User: The target is a bacterial DRTGG domain-containing protein.

Target sequence: MTLLEVQKTLQAELLTLNVDLSRDVSSACASDLMSDVLAFHSPNTLILTGLTNQQTIRTVEIADAVGVVFVRGKRPENEIIEFALKKQIPLMTTNYCMYDASGLLYAKGLSGVTEQVRNFHKRND

Starting minibinder: SPKSEEKAKKQIIKAVALYIIEKGGKMDKELMDELFDIFEDAKNFKELIKKVEKFLKKNGLPADSEEFQELKKEAEKQ

Computed backbone of the complex, before any changes:
């Protein structure tokens, strides 16, 4: 599915204007633990989180995520939105809580990151 | 290319961040901010590697680890 389809599915407001919503989303990671975001990703992983601070955006950038959906109507400060826009990171907000947002995307066929977790543990054995 | 170099920079910073988290068992905000500042401030991959090596030594982390040396080799092929 695309970021545009994510936006429609979650009735999400786009916070970063002039970003490419036609990009493909192949998996999602829903977490408020940024070490999970760093460890469990692919190039087209969407992040769902309730964290809105700049450290979160910097972590998402390094993880090379396709975009971020803030849950529970959370909105970062305008300076953080501008920081993400400079880096071309799509940010959205949805009123759904994390579980419901994840469930809606999963019902559309968007898988999680369980295989990335198994591969990570295998590398570190 | 600029996209390939940017990707290599991200891969190095991510690997170092995961290494720090693994050693400390948590994400130390001050260390991560310093590391992310290195990512932002480095002009190119060569400068990034120099700054990361200094950062690792400053914080008592092995800059000569086999994993870090492999990442440098892969990124230098880019």

Expert: None of these binders has been made or tested; all structures and binding outcomes are computed.

User: Is the variant with I13V, A17I and I21Q, all in the binder's first helix, a predicted downgrade?

Expert: Yes, a downgrade. V13 still meets target I62, I17 reaches target S35 and L38, and Q21 hydrogen-bonds to target S35 and D36. However, binder L18 and M27 lose nonpolar contacts, which may outweigh those gains.

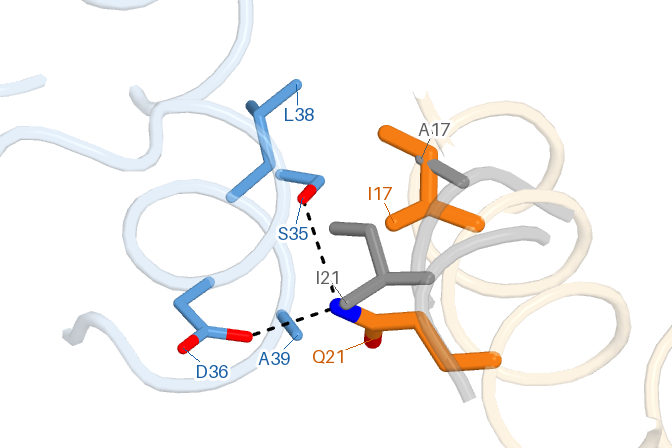
I21Q and A17I near target S35, D36 and L38, with the old binder overlaid on the new pose (old side chains gray, new orange, target residues blue). The close-ups each come from a single predicted structure, whose polar contacts are dashed; some don't hold up in repeat predictions, and the text doesn't count them.

User: How would you classify the predicted effect of K14S, I21K and G24R on binding?

Expert: Increased, making this the new parent. The pose shifts, and S14 trades lysine's contacts with target H41 and I62 for a hydrogen bond to the target's L38 backbone. K21 keeps contact with target S35 and adds a salt bridge to target D36, a plausible benefit. R24 makes no lasting contact.

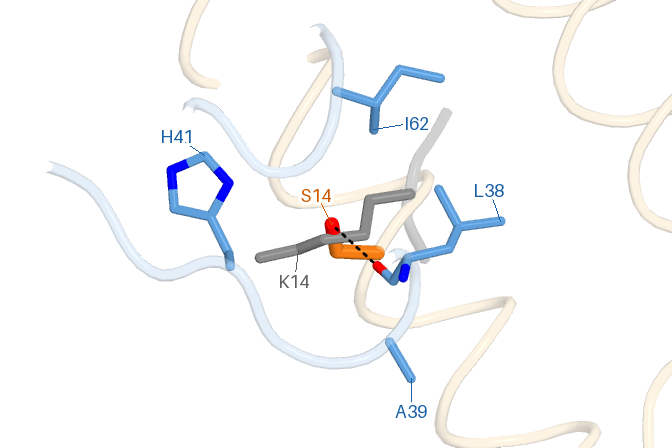
K14S beside target L38, H41 and I62.

User: Which is expected to bind more tightly, the parent or its I13V, F36Q, F39Q variant?

Expert: The parent, by far; the variant cannot be placed reliably. All three original residues touch target I62, and F36, in the binder's second helix, also covers target L38, Q55, R58 and T59. Glutamines probably suit this largely nonpolar patch poorly.

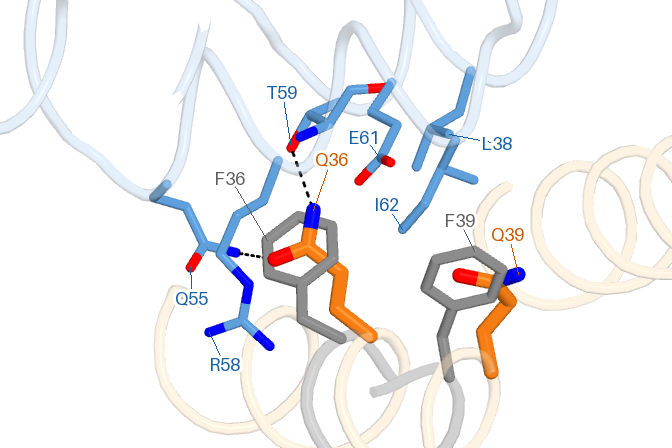
F36Q and F39Q near target L38, R58 and I62.

User: Tighter or looser predicted binding after M27L, F36V and D37E?

Expert: Looser. L27, in the binder's loop, settles against target S35, but the small V36 retains only target R58 and I62. E37 loses aspartate's salt bridge to that arginine, although binder E40 forms one instead.

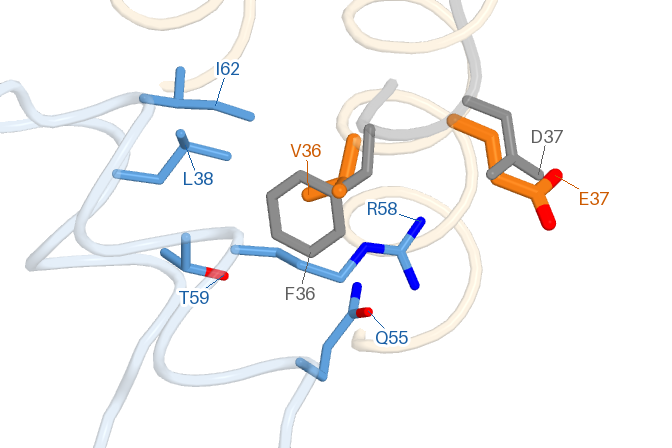
F36V and D37E near target R58 and I62.

User: Should S14W, L18M and F39R count as a predicted downgrade?

Expert: Yes, a large one. W14 and M18 add contacts, including target L38, but the pose shifts. R39 leaves target I62 to pair with target E61, close to the like-charged K87. The salt bridge may be poor compensation for the aromatic packing.

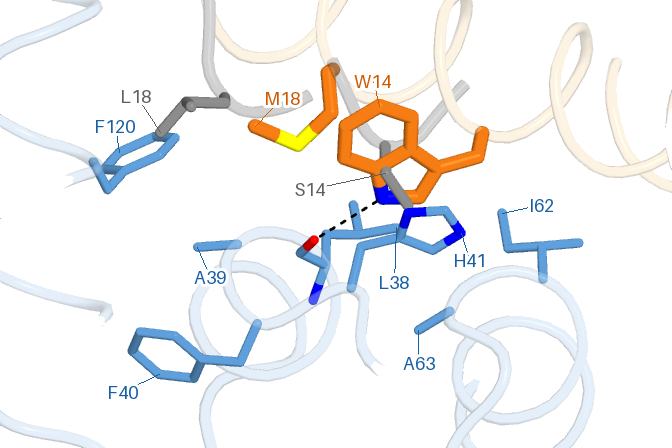
S14W and L18M near target L38, H41 and F120.

User: Do S14R, K29S, F36L and F39Y increase, decrease or preserve predicted binding?

Expert: They roughly preserve it, so the parent stays. R14 exchanges serine's backbone bond for contacts with target H41, I62 and D64, and S29 hydrogen-bonds to target Q55. L36 covers less than phenylalanine but holds target R58, while Y39 keeps a ring against target I62.

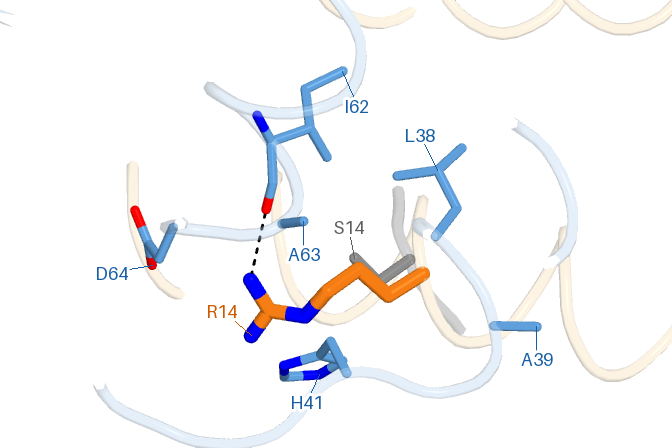
S14R near target H41, I62 and D64.

User: Compare K21R, F36W and F39L with the parent: which is modelled as tighter?

Expert: The parent, by a wide margin. No dependable arrangement emerges, so contacts cannot explain it. Tryptophan might crowd the site by target R58, or leucine might cover target I62 less well.

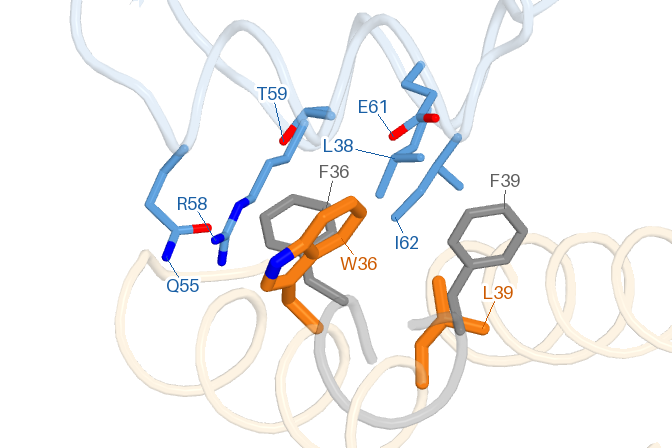
F36W and F39L near target R58 and I62.

User: Is binding expected to tighten or loosen with S14E, M27F, K29M and F39I?

Expert: To loosen greatly, with no trustworthy placement. The changes put an acid where serine bonds to the target's L38 backbone and remove the ring from target I62. Either could hurt; the replaced M27 and K29 only graze the target.

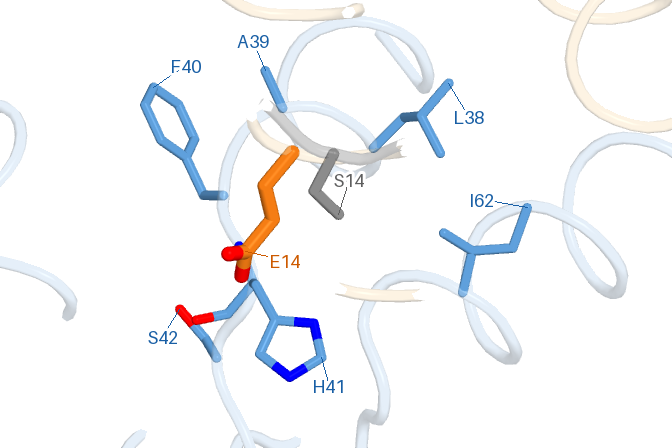
S14E near target L38 and H41, with the variant overlaid on the parent's pose.

User: Is L18Q with F36L and F39Y a step down in the predictions?

Expert: No, essentially a lateral move, and the parent stays. Q18 moves from target A39 to F40 and F120. L36 retains target L38 and R58, and Y39 retains target I62, again suggesting that this pair is tolerated.

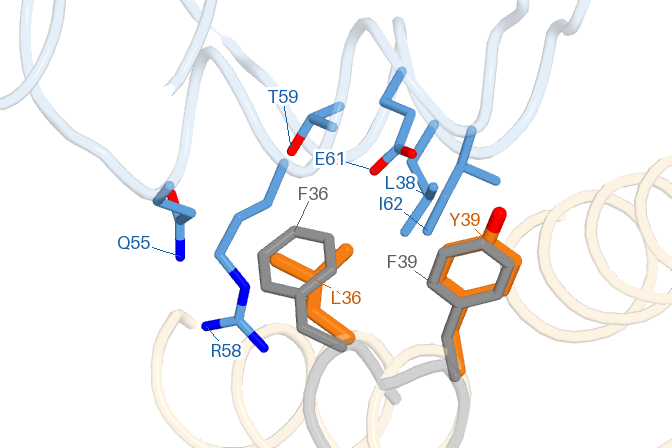
F36L and F39Y near target L38, R58 and I62.

User: Classify the computed effect of A17P, E22V, F36L and E40M on binding.

Expert: Decreased. P17 touches target S35 and L38 but loses A39, and proline may distort the first helix. M40 replaces a salt bridge to target K87 with packing against target E61 and I62. L36 still meets target R58, and V22 stays clear.

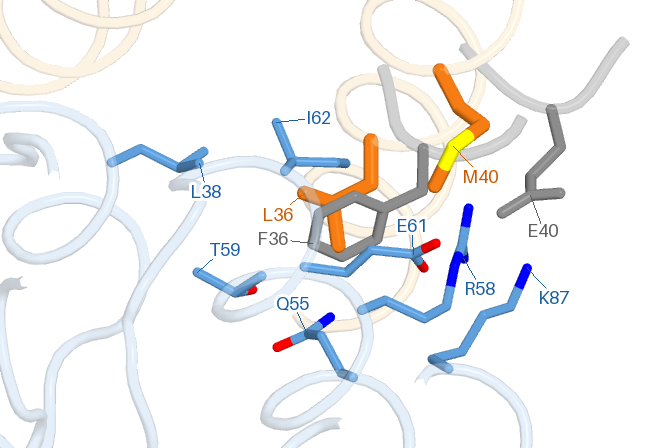
F36L and E40M near target R58, E61, I62 and K87.

User: Which has the stronger predicted binding, the parent or S14D, A17H, D33R, E40S?

Expert: The parent, by a long way; the variant's position is unresolved. Histidine may be too bulky where alanine nestles against target L38 and A39, and position 14 again gains an acid. The cause remains uncertain.

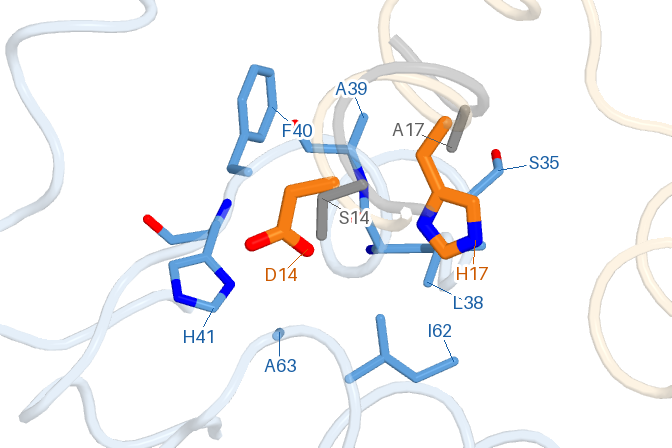
S14D and A17H near target L38 and A39, with the variant overlaid on the parent's pose.

User: Tighter or looser in the model after A17P, L18F and M32Q?

Expert: Much looser, without a credible docking position. Binder M32 normally lies against target M34, S35, L38 and Q55, where glutamine is probably too polar. Proline and a larger residue 18 could also disturb packing at target A39.

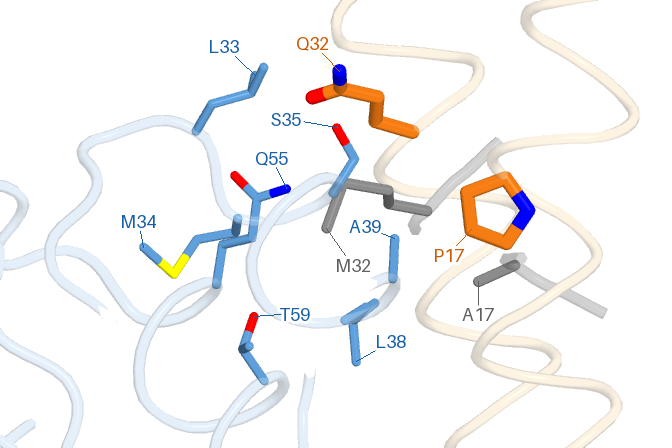
M32Q and A17P near target M34, L38 and A39.

User: Would Q11N, L18K, K29D and F36L be a predicted downgrade?

Expert: No, an upgrade, and this becomes the parent. N11 releases target H41, which binder S14 now hydrogen-bonds. K18 keeps target A39 and adds F40, D29 only brushes target Q55, and L36 holds target R58. The first helix may sit better, but no single change can take the credit.

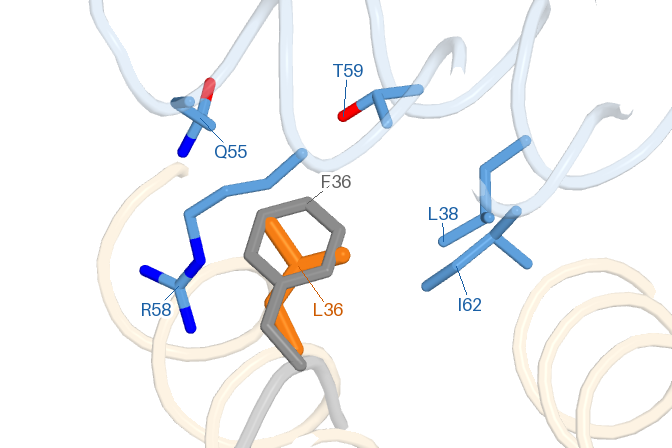
F36L near target Q55, R58 and I62.

User: How is predicted binding affected by K18D, K21R, M27L and E40G?

Expert: It decreases sharply. D18 loses target F40 and scarcely reaches A39, while L27 stays on target S35. R21 lacks lysine's salt bridge to target D36, and G40 forfeits the one to target R58. Losing both charge pairs probably contributes.

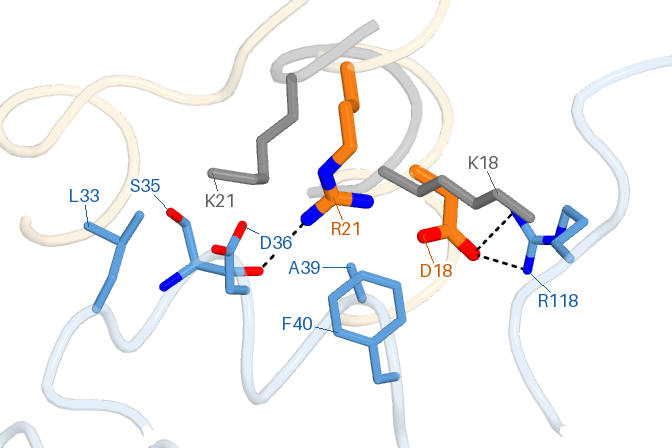
K21R and K18D near target D36, A39 and F40.

User: Between the parent and K21L, L36Q, D37Y, which should bind more tightly?

Expert: The predictions favor the parent. L21 keeps only target S35, and Y37 gives up the salt bridge to target R58. Q36 hydrogen-bonds to target Q55 and T59, apparently without offsetting the lost charge pairs.

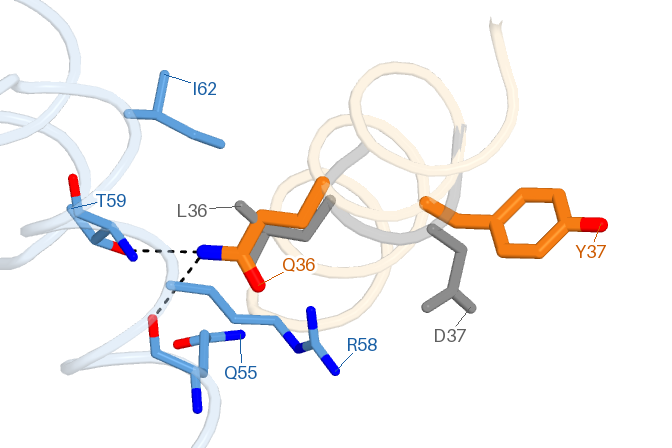
L36Q and D37Y near target Q55, R58 and T59.

User: Do K10R, I13V and L36Q tighten or loosen modelled binding?

Expert: They loosen it. R10 bonds to the target backbone but loses lysine's salt bridge with target D64. V13 keeps target L38 and I62. Q36 again bonds to target Q55 and T59, perhaps too weakly to repay burying a polar group.

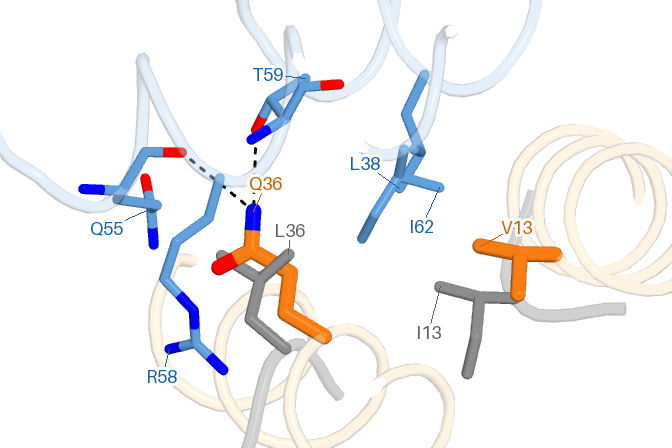
L36Q and I13V near target L38, T59 and I62.

User: Is S14T, K18Q, K21G, L36V a predicted downgrade?

Expert: Yes, a steep one. T14 loses serine's hydrogen bonds, Q18 swaps target F40 for F120, and G21 abandons target S35, D36 and F40. V36 touches target Q55, R58 and I62, but the first helix's losses probably dominate.

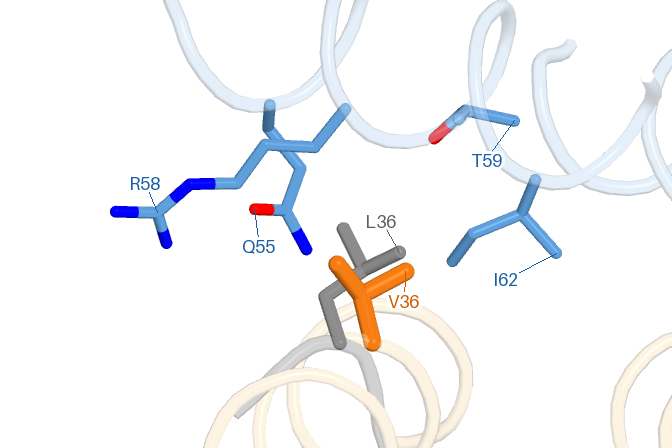
L36V near target Q55, R58 and I62.

User: Increased, decreased or unchanged predicted binding with P2A, M32L, F39Y and K51L?

Expert: About unchanged, so the parent stays. L32 keeps target M34 and Q55 while losing S35 and L38, and Y39 preserves the contact with target I62. Positions 2 and 51 lie outside the interface.

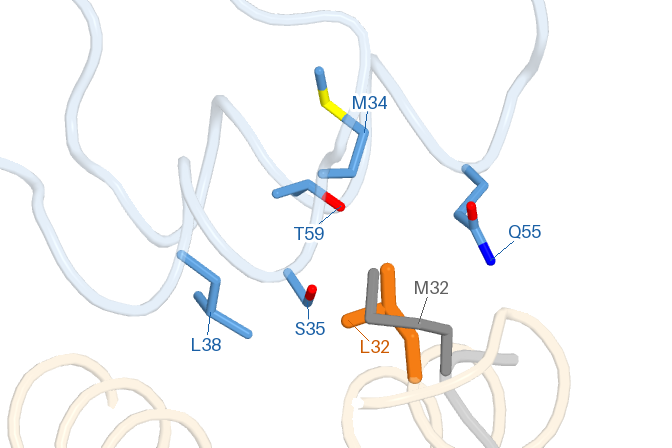
M32L near target M34, L38 and Q55.

User: Which design is best overall?

Expert: The one carrying Q11N, K14S, L18K, I21K, G24R, K29D and F36L. It is predicted to bind far better than the start, with a confidently modelled interface.

Final sequence: SPKSEEKAKKNIISAVAKYIKEKRGKMDDELMDELLDIFEDAKNFKELIKKVEKFLKKNGLPADSEEFQELKKEAEKQ

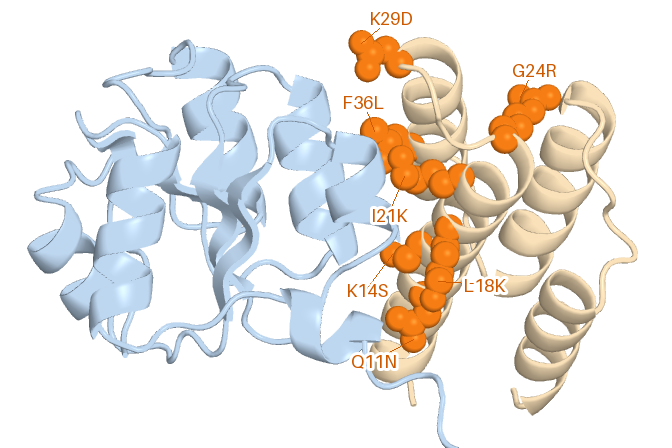
The final complex, target pale blue and binder pale orange, with side chains that differ from the start as orange spheres.

User: What does this target want from a binder?

Expert: The predictions favor nonpolar packing around target M34, L38, A39 and I62, supplied by binder I13, a small A17, methionine or leucine at 32, and phenylalanine or tyrosine at 39. Leucine or phenylalanine suits position 36, beside target R58.

Around that core, they favor binder K10 pairing with target D64, K21 with target D36, and D37 and E40 with target R58. Binder S14 supplies hydrogen bonds, though arginine appears tolerated, and K18 lies against target A39 and F40.

They disfavor acids or tryptophan at 14, proline or bulk at 17, replacing K21, glutamine at 32 or 36, valine at 13 or 36, and losing the ring at 39. Because every variant combines changes, each preference is an inference.